# Designing a nanobody against phosphoribosyl-ATP pyrophosphatase

The target, phosphoribosyl-ATP pyrophosphatase from Pseudomonadota: MNNPNDIDFLLELEAVIESRKNANTDDSYTAELFAGGPTRIAQKIGEEGVELALAAVQGQRDEIVGEAADLIYHLLVLLKSQDLSLVDVVNELRARHR

The starting nanobody: QVQLQESGGGLVQAGGSLRLSCTTSGFTSSRIEFSWFRQAPGEEREFVGAISWKGGFTDYADSVKGRFTISRDNAKNTFYLQMNSLKTEDTAVYYCAAVDLSNIISDQLTNYWGQGTQVTVSS

Predicted structure:
């Protein structure tokens, strides 16, 4: 329900992901990912990264956006599983941009 | 309405093989990840394996690696669990499950479950 064409939606998504840590794994894919632990989450990151690369090589523009969205979602899950946040990543990138 | 239906369960001797099928319907996108879970009496439901929505990647629980294989046939809206070298500890109700990744962000329930099919492995 927010209006932004902007990046702030990713912060809302982080909050949604955090709320799913305590959800029933029968009802929530994201809760299942957290229950499966680092190996399960890392596998999804690798899969989505490869799927994005394949979409790009095959010139499938609609697939590129979808795979990028999947990758971003699972990246945020990984970060939250390690008690890290998107802001931590942004701070790192900002530090590189002197 | 999204539905999942398992079939192929039954009785088999240890060392034998079975192939389970999960026929799906009612999905409005092709961005579906499929998985198999199992539950023995008195136990919690256990992850068995999953297949990526395009079928290029599989993941398996350690207890079944090398013995079980998941595959998809998107033309038939069906995915499979090939179970080889079955052991008595593989006895359980097997459930197929699915998640539509296009809906993963919404507040709605993201997981769909079949009714289960019994697999019994006799010694």
């Amino acid at each position: 329900m927010n209006n932004p064409n902007d990046i702030d939606f990713l912060l809302e998504l982080e909050a949604v992901i955090e709320s799913r840590k305590n959800a029933n794994t029968d009802d929530s894919y994201t809760a299942e990912l957290f229950a499966g632990g680092p190996t399960r989450i890392a596998q999804k990151i690798g899969e989505e990264g490869v799927e994005l690369a394949l979409a790009a090589v095959q010139g499938q523009r609609d697939e590129i956006v979808g795979e990028a969205a999947d990758l971003i979602y699972h990246l945020l899950v990984l970060l939250k599983s390690q008690d890290l946040s998107l802001v931590d990543v942004v701070n790192e990138l900002r530090a590189r941009h002197r | 309405q999204v539905q999942l239906q398992e079939s192929g369960g039954g009785l088999v001797q240890a060392g034998g093989s079975l192939r389970l099928s999960c026929t799906t319907s009612g999905f409005t996108s092709s961005r579906i990840e499929f998985s198999w879970f199992r539950q023995a009496p008195g136990e919690e439901r256990e992850f068995v394996g999953a297949i990526s929505w395009k079928g290029g990647f599989t993941d398996y629980a350690d207890s079944v690696k090398g013995r079980f294989t998941i595959s998809r046939d998107n033309a038939k809206n069906t995915f499979y669990l090939q179970m080889n070298s079955l052991k008595t500890e593989d006895t359980a109700v097997y459930y197929c499950a699915a998640v539509d990744l296009s809906n993963i962000i919404s507040d709605q329930l993201t997981n769909y479950w079949g009714q289960g099919t019994q697999v019994t492995v006799s010694s």

The site is mostly helical. It includes an acidic patch (Glu47, Glu48, Glu51, Glu63, Glu67, Asp70), the basic Arg40 and Lys44, a largely nonpolar surface (Leu13, Val16, Ile17, Tyr29, Tyr73) beside Arg20, and a loop from Thr25 to Ser28. Numbering is sequential along each chain and follows no antibody scheme.

All structures and binding outcomes here are computed, not measured. Each step applies one or more changes to the template, meaning the best binder so far.

## CDR contacts across the helices

What do F57R in CDR2 and I105L and L109K in CDR3 do together?

Result: Predicted binding is about the same, and the starting design remains the template. Binder Arg57 trades phenylalanine's contact with target Glu47 for a salt bridge to Glu51, and Lys109 pairs with target Asp27. However, Leu105 loses isoleucine's contact with target Phe9, and binder Lys54 loses its bridge to target Glu67. Gains and losses may cancel.

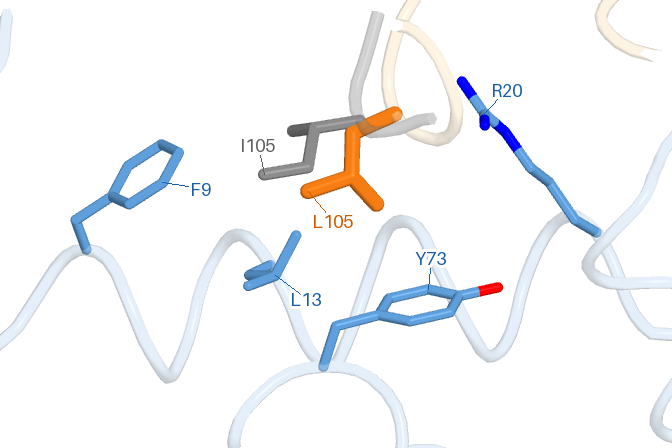
I105L beside target Phe9, Leu13, Arg20 and Tyr73, with the old side chain gray, the new one orange and target residues blue. Each close-up shows one of several predicted models, with close polar atoms joined by dashes; the text counts only contacts that most of the models share.

How does S52Y in CDR2 fare?

Result: It is predicted to weaken binding and is dropped. Binder Ser52 only grazes target Glu47 and Glu51, and with tyrosine the model cannot place the binder reliably. The ring may be too bulky here.

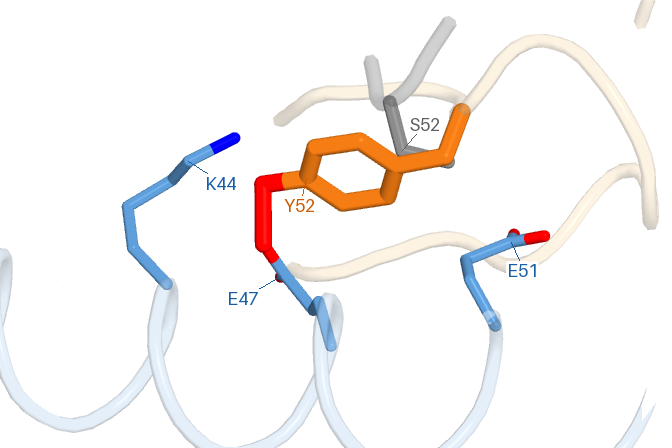
S52Y with target Lys44, Glu47 and Glu51.

What about R31K in CDR1, A50V in CDR2 and T110I in CDR3?

Result: This variant is less likely to bind, by the model, and the template stands. Binder Arg31 forms salt bridges with target Glu63, Glu67 and Asp70, a network that lysine's smaller charged group may not span. Ala50 and Thr110 have only marginal contacts, with target Arg40 and the target loop respectively. The new pose is uncertain, and no single change can be blamed.

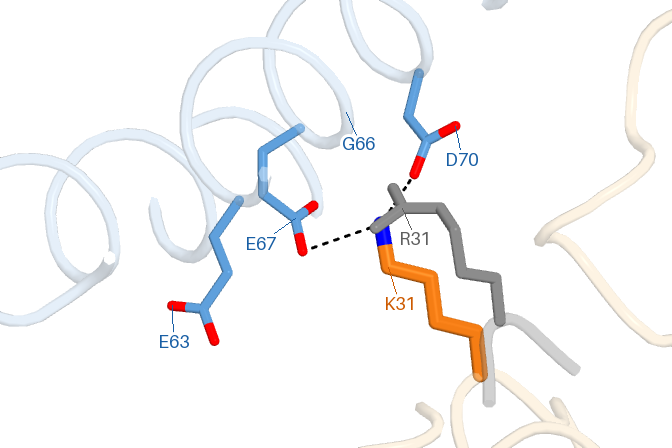
R31K with target Glu63, Gly66, Glu67 and Asp70.

Does I104L in CDR3 make a difference?

Result: The modelled interaction is essentially unchanged, so the template stays. Either isomer contacts target Tyr29 and Tyr73 and hydrogen-bonds through its backbone to Arg20. Binder Trp113 stops resting against target Asp26, at no evident cost.

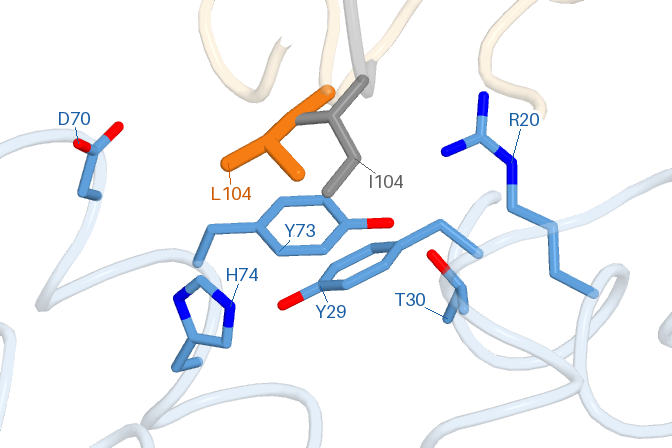
I104L with target Arg20, Tyr29, Tyr73 and their neighbours.

What follows from E33W in CDR1?

Result: The modelled interaction gets weaker, and the change is discarded. Binder Glu33 forms salt bridges with target Arg40 and Lys44, while tryptophan yields no dependable pose. Those bridges probably outweigh the acid's closeness to target Glu47.

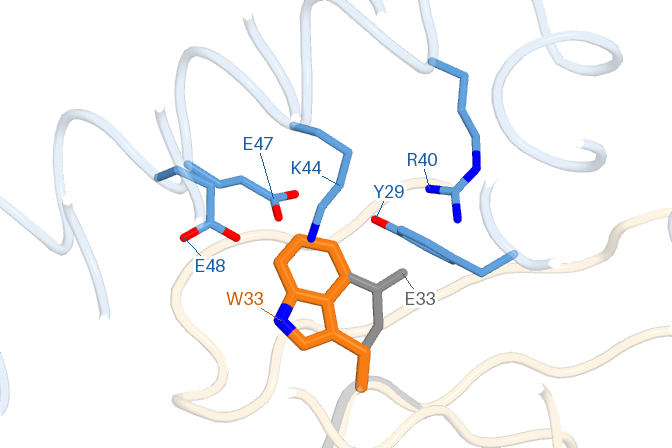
E33W laid onto the earlier design's pose, with target Tyr29, Arg40, Lys44, Glu47 and Glu48.

## The target loop and the acidic edge

What does N111M do in CDR3?

Result: It is predicted to strengthen binding and enters the template. Binder Asn111 hardly reaches target Thr25, whereas methionine lies against Asp27, Ser28 and Tyr29. Its longer, flexible, nonpolar side chain seems to fit this surface better.

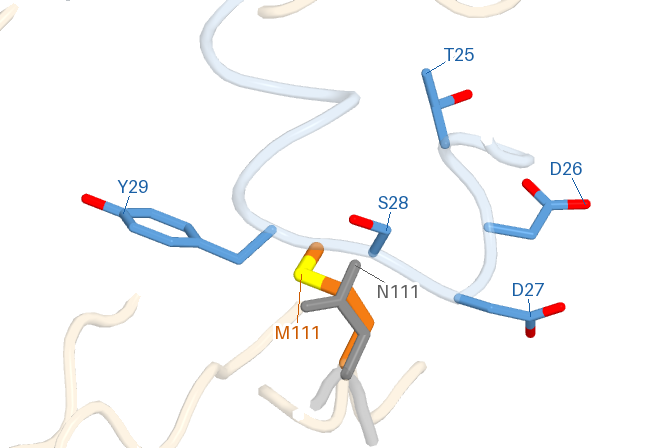
N111M with target residues Thr25 through Tyr29.

How does CDR2 respond to S52D?

Result: Predicted binding holds level, and serine is retained. Binder Ser52 skims target Glu47; aspartate sits near the like charge of Glu51, and binder Arg31 loses its packing against target Gly66. Together with S52Y, this suggests that size matters more than charge here.

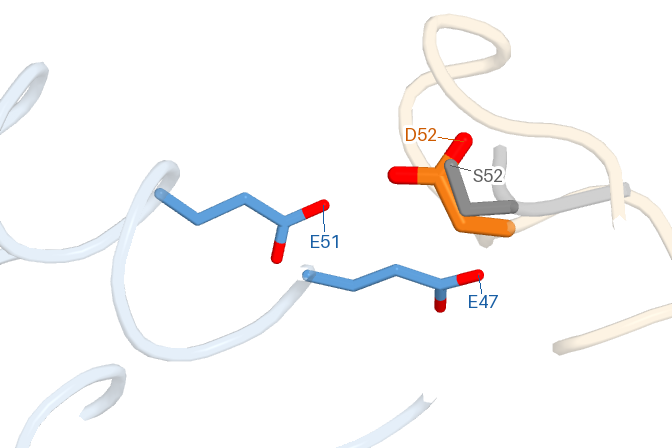
S52D with target Glu47 and Glu51.

What happens with M111D in CDR3?

Result: The modelled interaction gets much weaker, so methionine stays. With aspartate, the model finds no convincing arrangement. A short acid probably cannot replace methionine's packing along target Asp27 to Tyr29, and the loop's own acids may repel it.

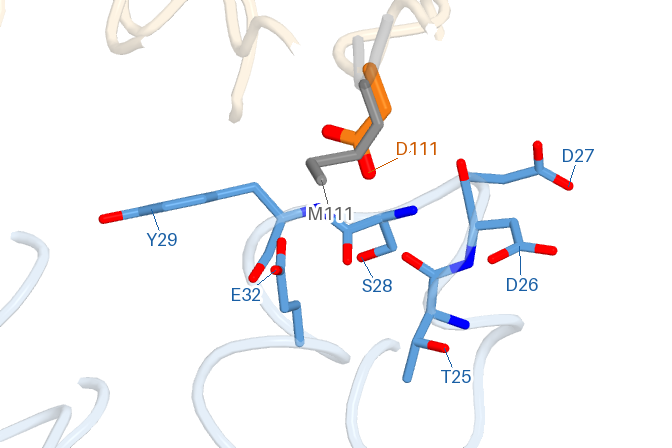
M111D with target Thr25 through Tyr29 and Glu32.

## The nonpolar surface and the Arg40 region

What comes of combining I104L, Q108L and L109Y in CDR3?

Result: The design is more likely to bind, by the model, and all three changes join the template. Where binder Gln108 merely brushes target Arg20, leucine meets the nonpolar Val16 and Ile17. Tyr109 keeps leucine's contact with target Tyr29, adds a backbone hydrogen bond to it, and reaches Tyr73. Leu104 loosens its contact with target Tyr73. The contacts point to binder positions 108 and 109, though this step cannot separate them.

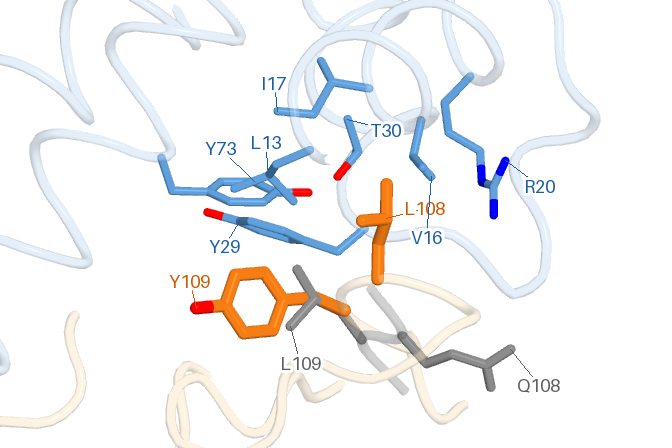
L109Y and Q108L with target residues including Val16, Ile17, Tyr29 and Tyr73.

What is the effect of D59I in CDR2?

Result: It is predicted to weaken binding and is left out. Isoleucine still touches target Arg40 and Gln43 but cannot form aspartate's salt bridge to Arg40. Binder Leu101 also loses contact with target Tyr29. Packing seems a poor substitute for the charge pair.

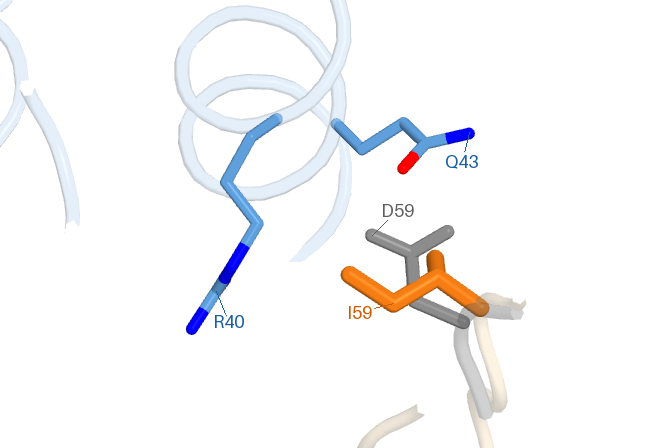
D59I with target Arg40 and Gln43.

How do L104R, D107G and Y109W in CDR3 fare together?

Result: This design is far less likely to bind, by the model, and is set aside. Binder Trp109 preserves tyrosine's contacts, and Gly107 turns a faint contact with target Arg20 into a backbone hydrogen bond. Arg104 finds no lasting partner, where leucine lightly touches target Leu13 and Tyr73. These contacts do not explain so large a loss; a charge near nonpolar surface or glycine's flexibility might contribute.

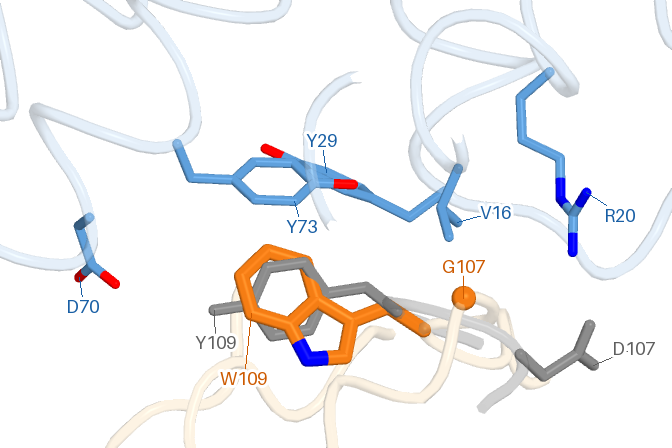
Y109W and D107G with target Val16, Arg20, Tyr29, Asp70 and Tyr73.

What does Y109V do alone in CDR3?

Result: The modelled interaction gets weaker, and tyrosine is kept. Valine only grazes target Asp27, giving up the packing against Tyr29 and Tyr73 and the backbone bond to Tyr29. Binder Leu104 and Met111 gain contacts with target Tyr29 and Ser28 respectively, apparently too little to compensate. This supports a contribution from binder Tyr109 itself.

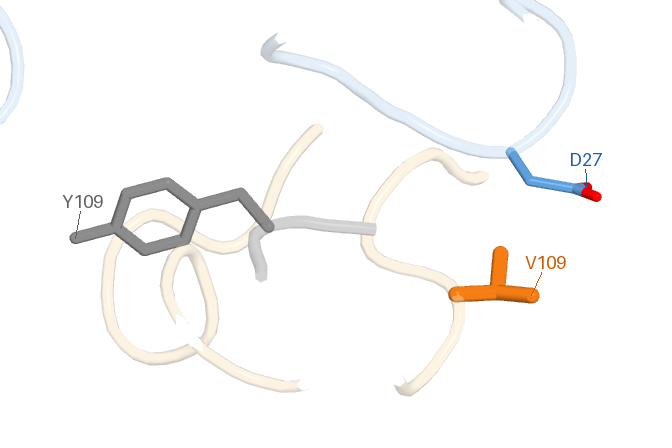
Y109V with target Asp27, the old binder laid onto the new pose.

What happens when F57R in CDR2 accompanies S106D and M111Y in CDR3?

Result: Binding is predicted to stay about the same, and the template is unchanged. Binder Arg57 again pairs with target Glu51 but leaves Val50, while position 106 stays peripheral. Tyr111 keeps methionine's backbone bond to target Asp27 and its packing against Tyr29 and Glu32. Binder Thr110 and Trp113 gain contacts with target Asp27, as binder Arg45 loses its bridge to target Asp26. These exchanges may balance.

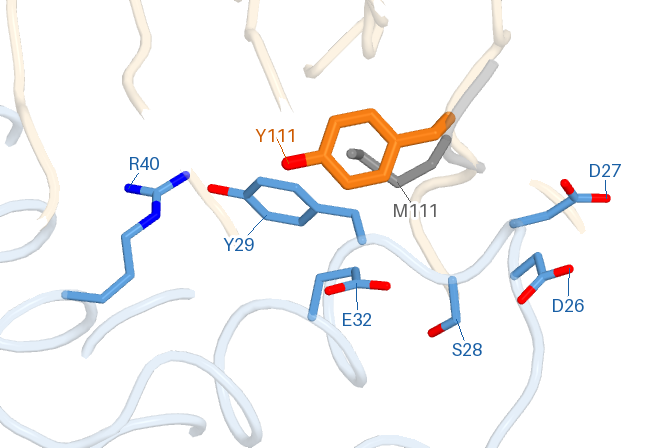
M111Y with target Asp26 through Tyr29, Glu32 and Arg40.

How does A50V in CDR2 behave by itself?

Result: It is predicted to weaken binding greatly, so alanine remains. Binder Ala50 just reaches target Arg40. Valine makes no persistent target contact, and binder Asp59 loses its salt bridge to that arginine. The branched side chain may disturb the neighbouring charge pair.

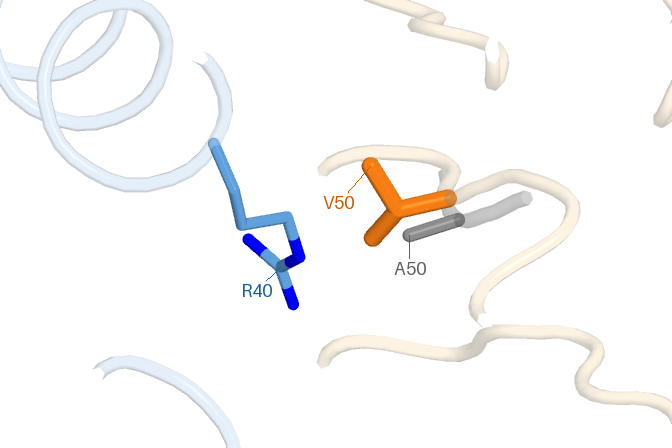
A50V with target Arg40.

## CDR3 along the loop, CDR2 at the charged patches

What does M111H do in CDR3?

Result: The variant is less likely to bind, by the model, and is not kept. Histidine retains contact with target Tyr29 but loses methionine's backbone bond to Asp27 and its packing against Asp27 and Glu32. A compact polar ring seems to cover this surface less well than methionine or tyrosine.

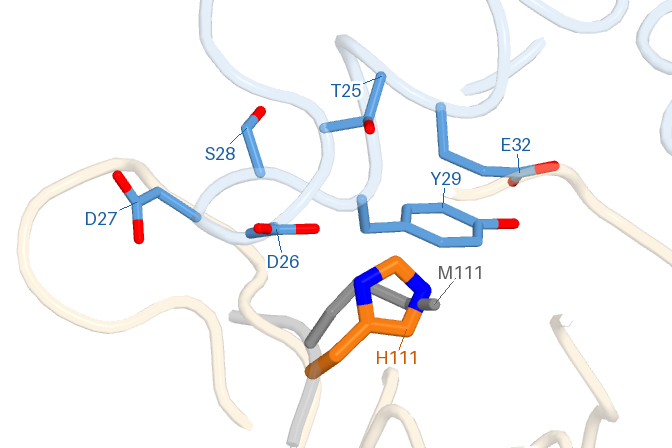
M111H with target Thr25 through Tyr29 and Glu32.

What follows from W53K in CDR2?

Result: The modelled interaction gets stronger, and the change joins the template. Binder Trp53 scarcely engages target Glu63 and Glu67, whereas lysine forms salt bridges with Glu48, Glu51, Glu67 and Asp70. Binder Lys54 also gains a bridge to target Glu67. A flexible, positive side chain appears well matched to these clustered acids.

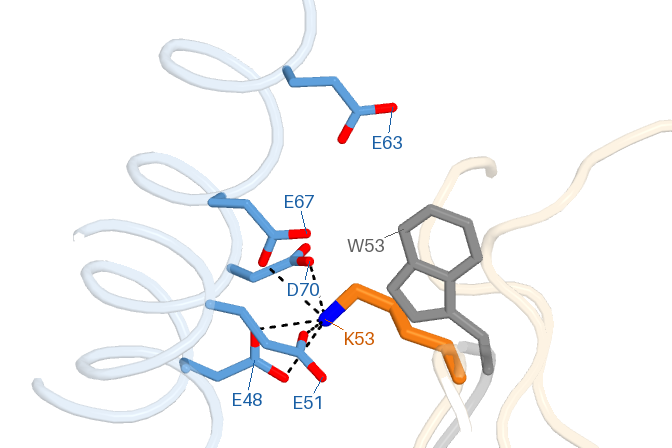
W53K with target Glu48, Glu51, Glu63, Glu67 and Asp70.

How does D59T in CDR2 compare?

Result: It is predicted to weaken binding, and aspartate stays. Threonine hydrogen-bonds to target Glu47 but gives up the bridge to Arg40. Binder Glu33 also loses target Arg40 and sits near the like-charged Glu48, while binder Thr58 loses its backbone bond to target Gln43. As with D59I, the missing negative charge is a likely cause.

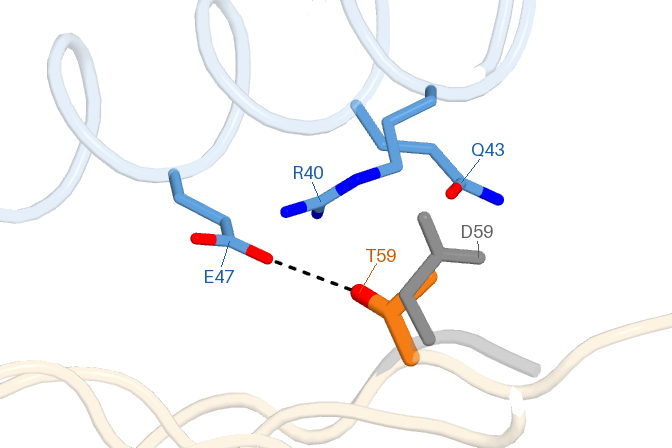
D59T with target Arg40, Gln43 and Glu47.

What is the effect of T110P in CDR3?

Result: The design is more likely to bind, by the model, and becomes the template. Threonine and proline alike only brush target Asp27, although binder Met111 gains contact with target Ser28. The contacts explain little; proline may hold the CDR3 backbone in a favorable shape.

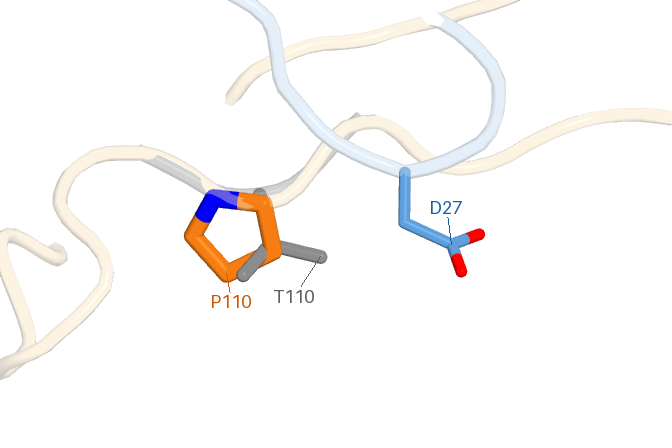
T110P with target Asp27.

What do L108N, Y109G and M111Y do together in CDR3?

Result: The modelled interaction gets far weaker, and none is adopted. Binder Asn108 exchanges packing against target Val16, Ile17 and Thr30 for a hydrogen bond to Arg20. Gly109 keeps the backbone bond to target Tyr29 but has no ring to pack, and Tyr111 loses the backbone bond to target Asp27. Binder Leu104 gains contacts with target Arg20, Tyr29 and Tyr73, while binder Asp107 releases that arginine. Lost nonpolar packing is a plausible cause, though no change is isolated.

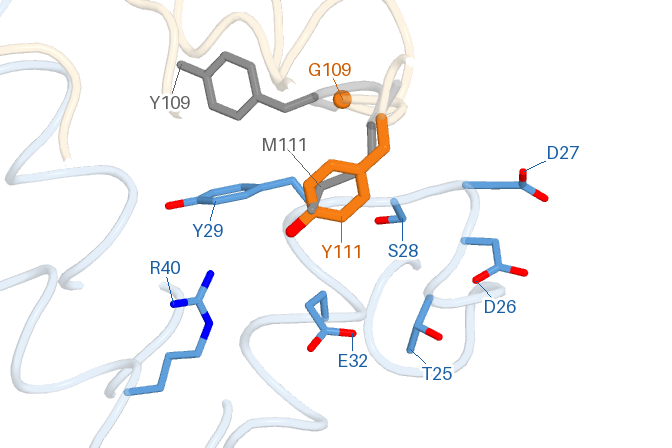
M111Y and Y109G with target Thr25 through Tyr29, Glu32 and Arg40.

## The whole interface

The best design overall: QVQLQESGGGLVQAGGSLRLSCTTSGFTSSRIEFSWFRQAPGEEREFVGAISKKGGFTDYADSVKGRFTISRDNAKNTFYLQMNSLKTEDTAVYYCAAVDLSNLISDLYPMYWGQGTQVTVSS

It carries W53K, I104L, Q108L, L109Y, T110P and N111M. It is predicted to bind far better than the starting nanobody, with a confidently modelled interface.

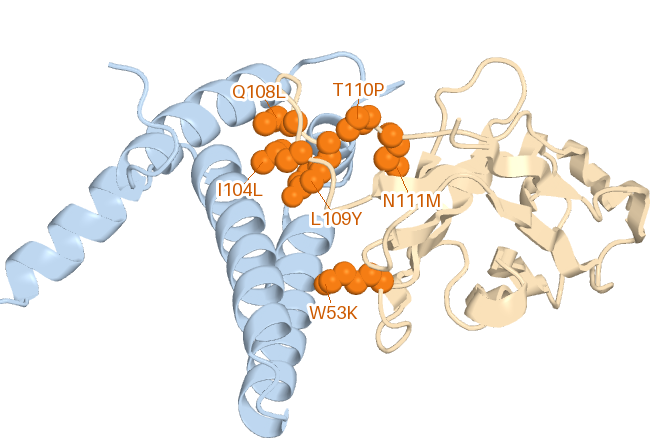
The final complex, with the target pale blue, the binder pale orange and side chains that differ from the start as orange spheres.

The predictions favor matched charges in CDR1 and CDR2. Binder Arg31, Lys53 and Lys54 supply positive charge to the target's acidic patch. Binder Glu33 and Asp59 supply negative charge to target Arg40, with the glutamate also reaching target Lys44.

In CDR3, they favor nonpolar packing backed by backbone hydrogen bonds: an aliphatic Leu108 against target Val16 and Ile17, an aromatic Tyr109 against target Tyr29 and Tyr73, and a long, nonpolar Met111 spanning target Asp27 to Glu32. Binder Pro110 is favored too, perhaps for its effect on loop shape.

In the binder, the predictions argue against added bulk at 50 or 52, removing the acids at 33 or 59, small side chains at 109, and short polar or acidic ones at 111.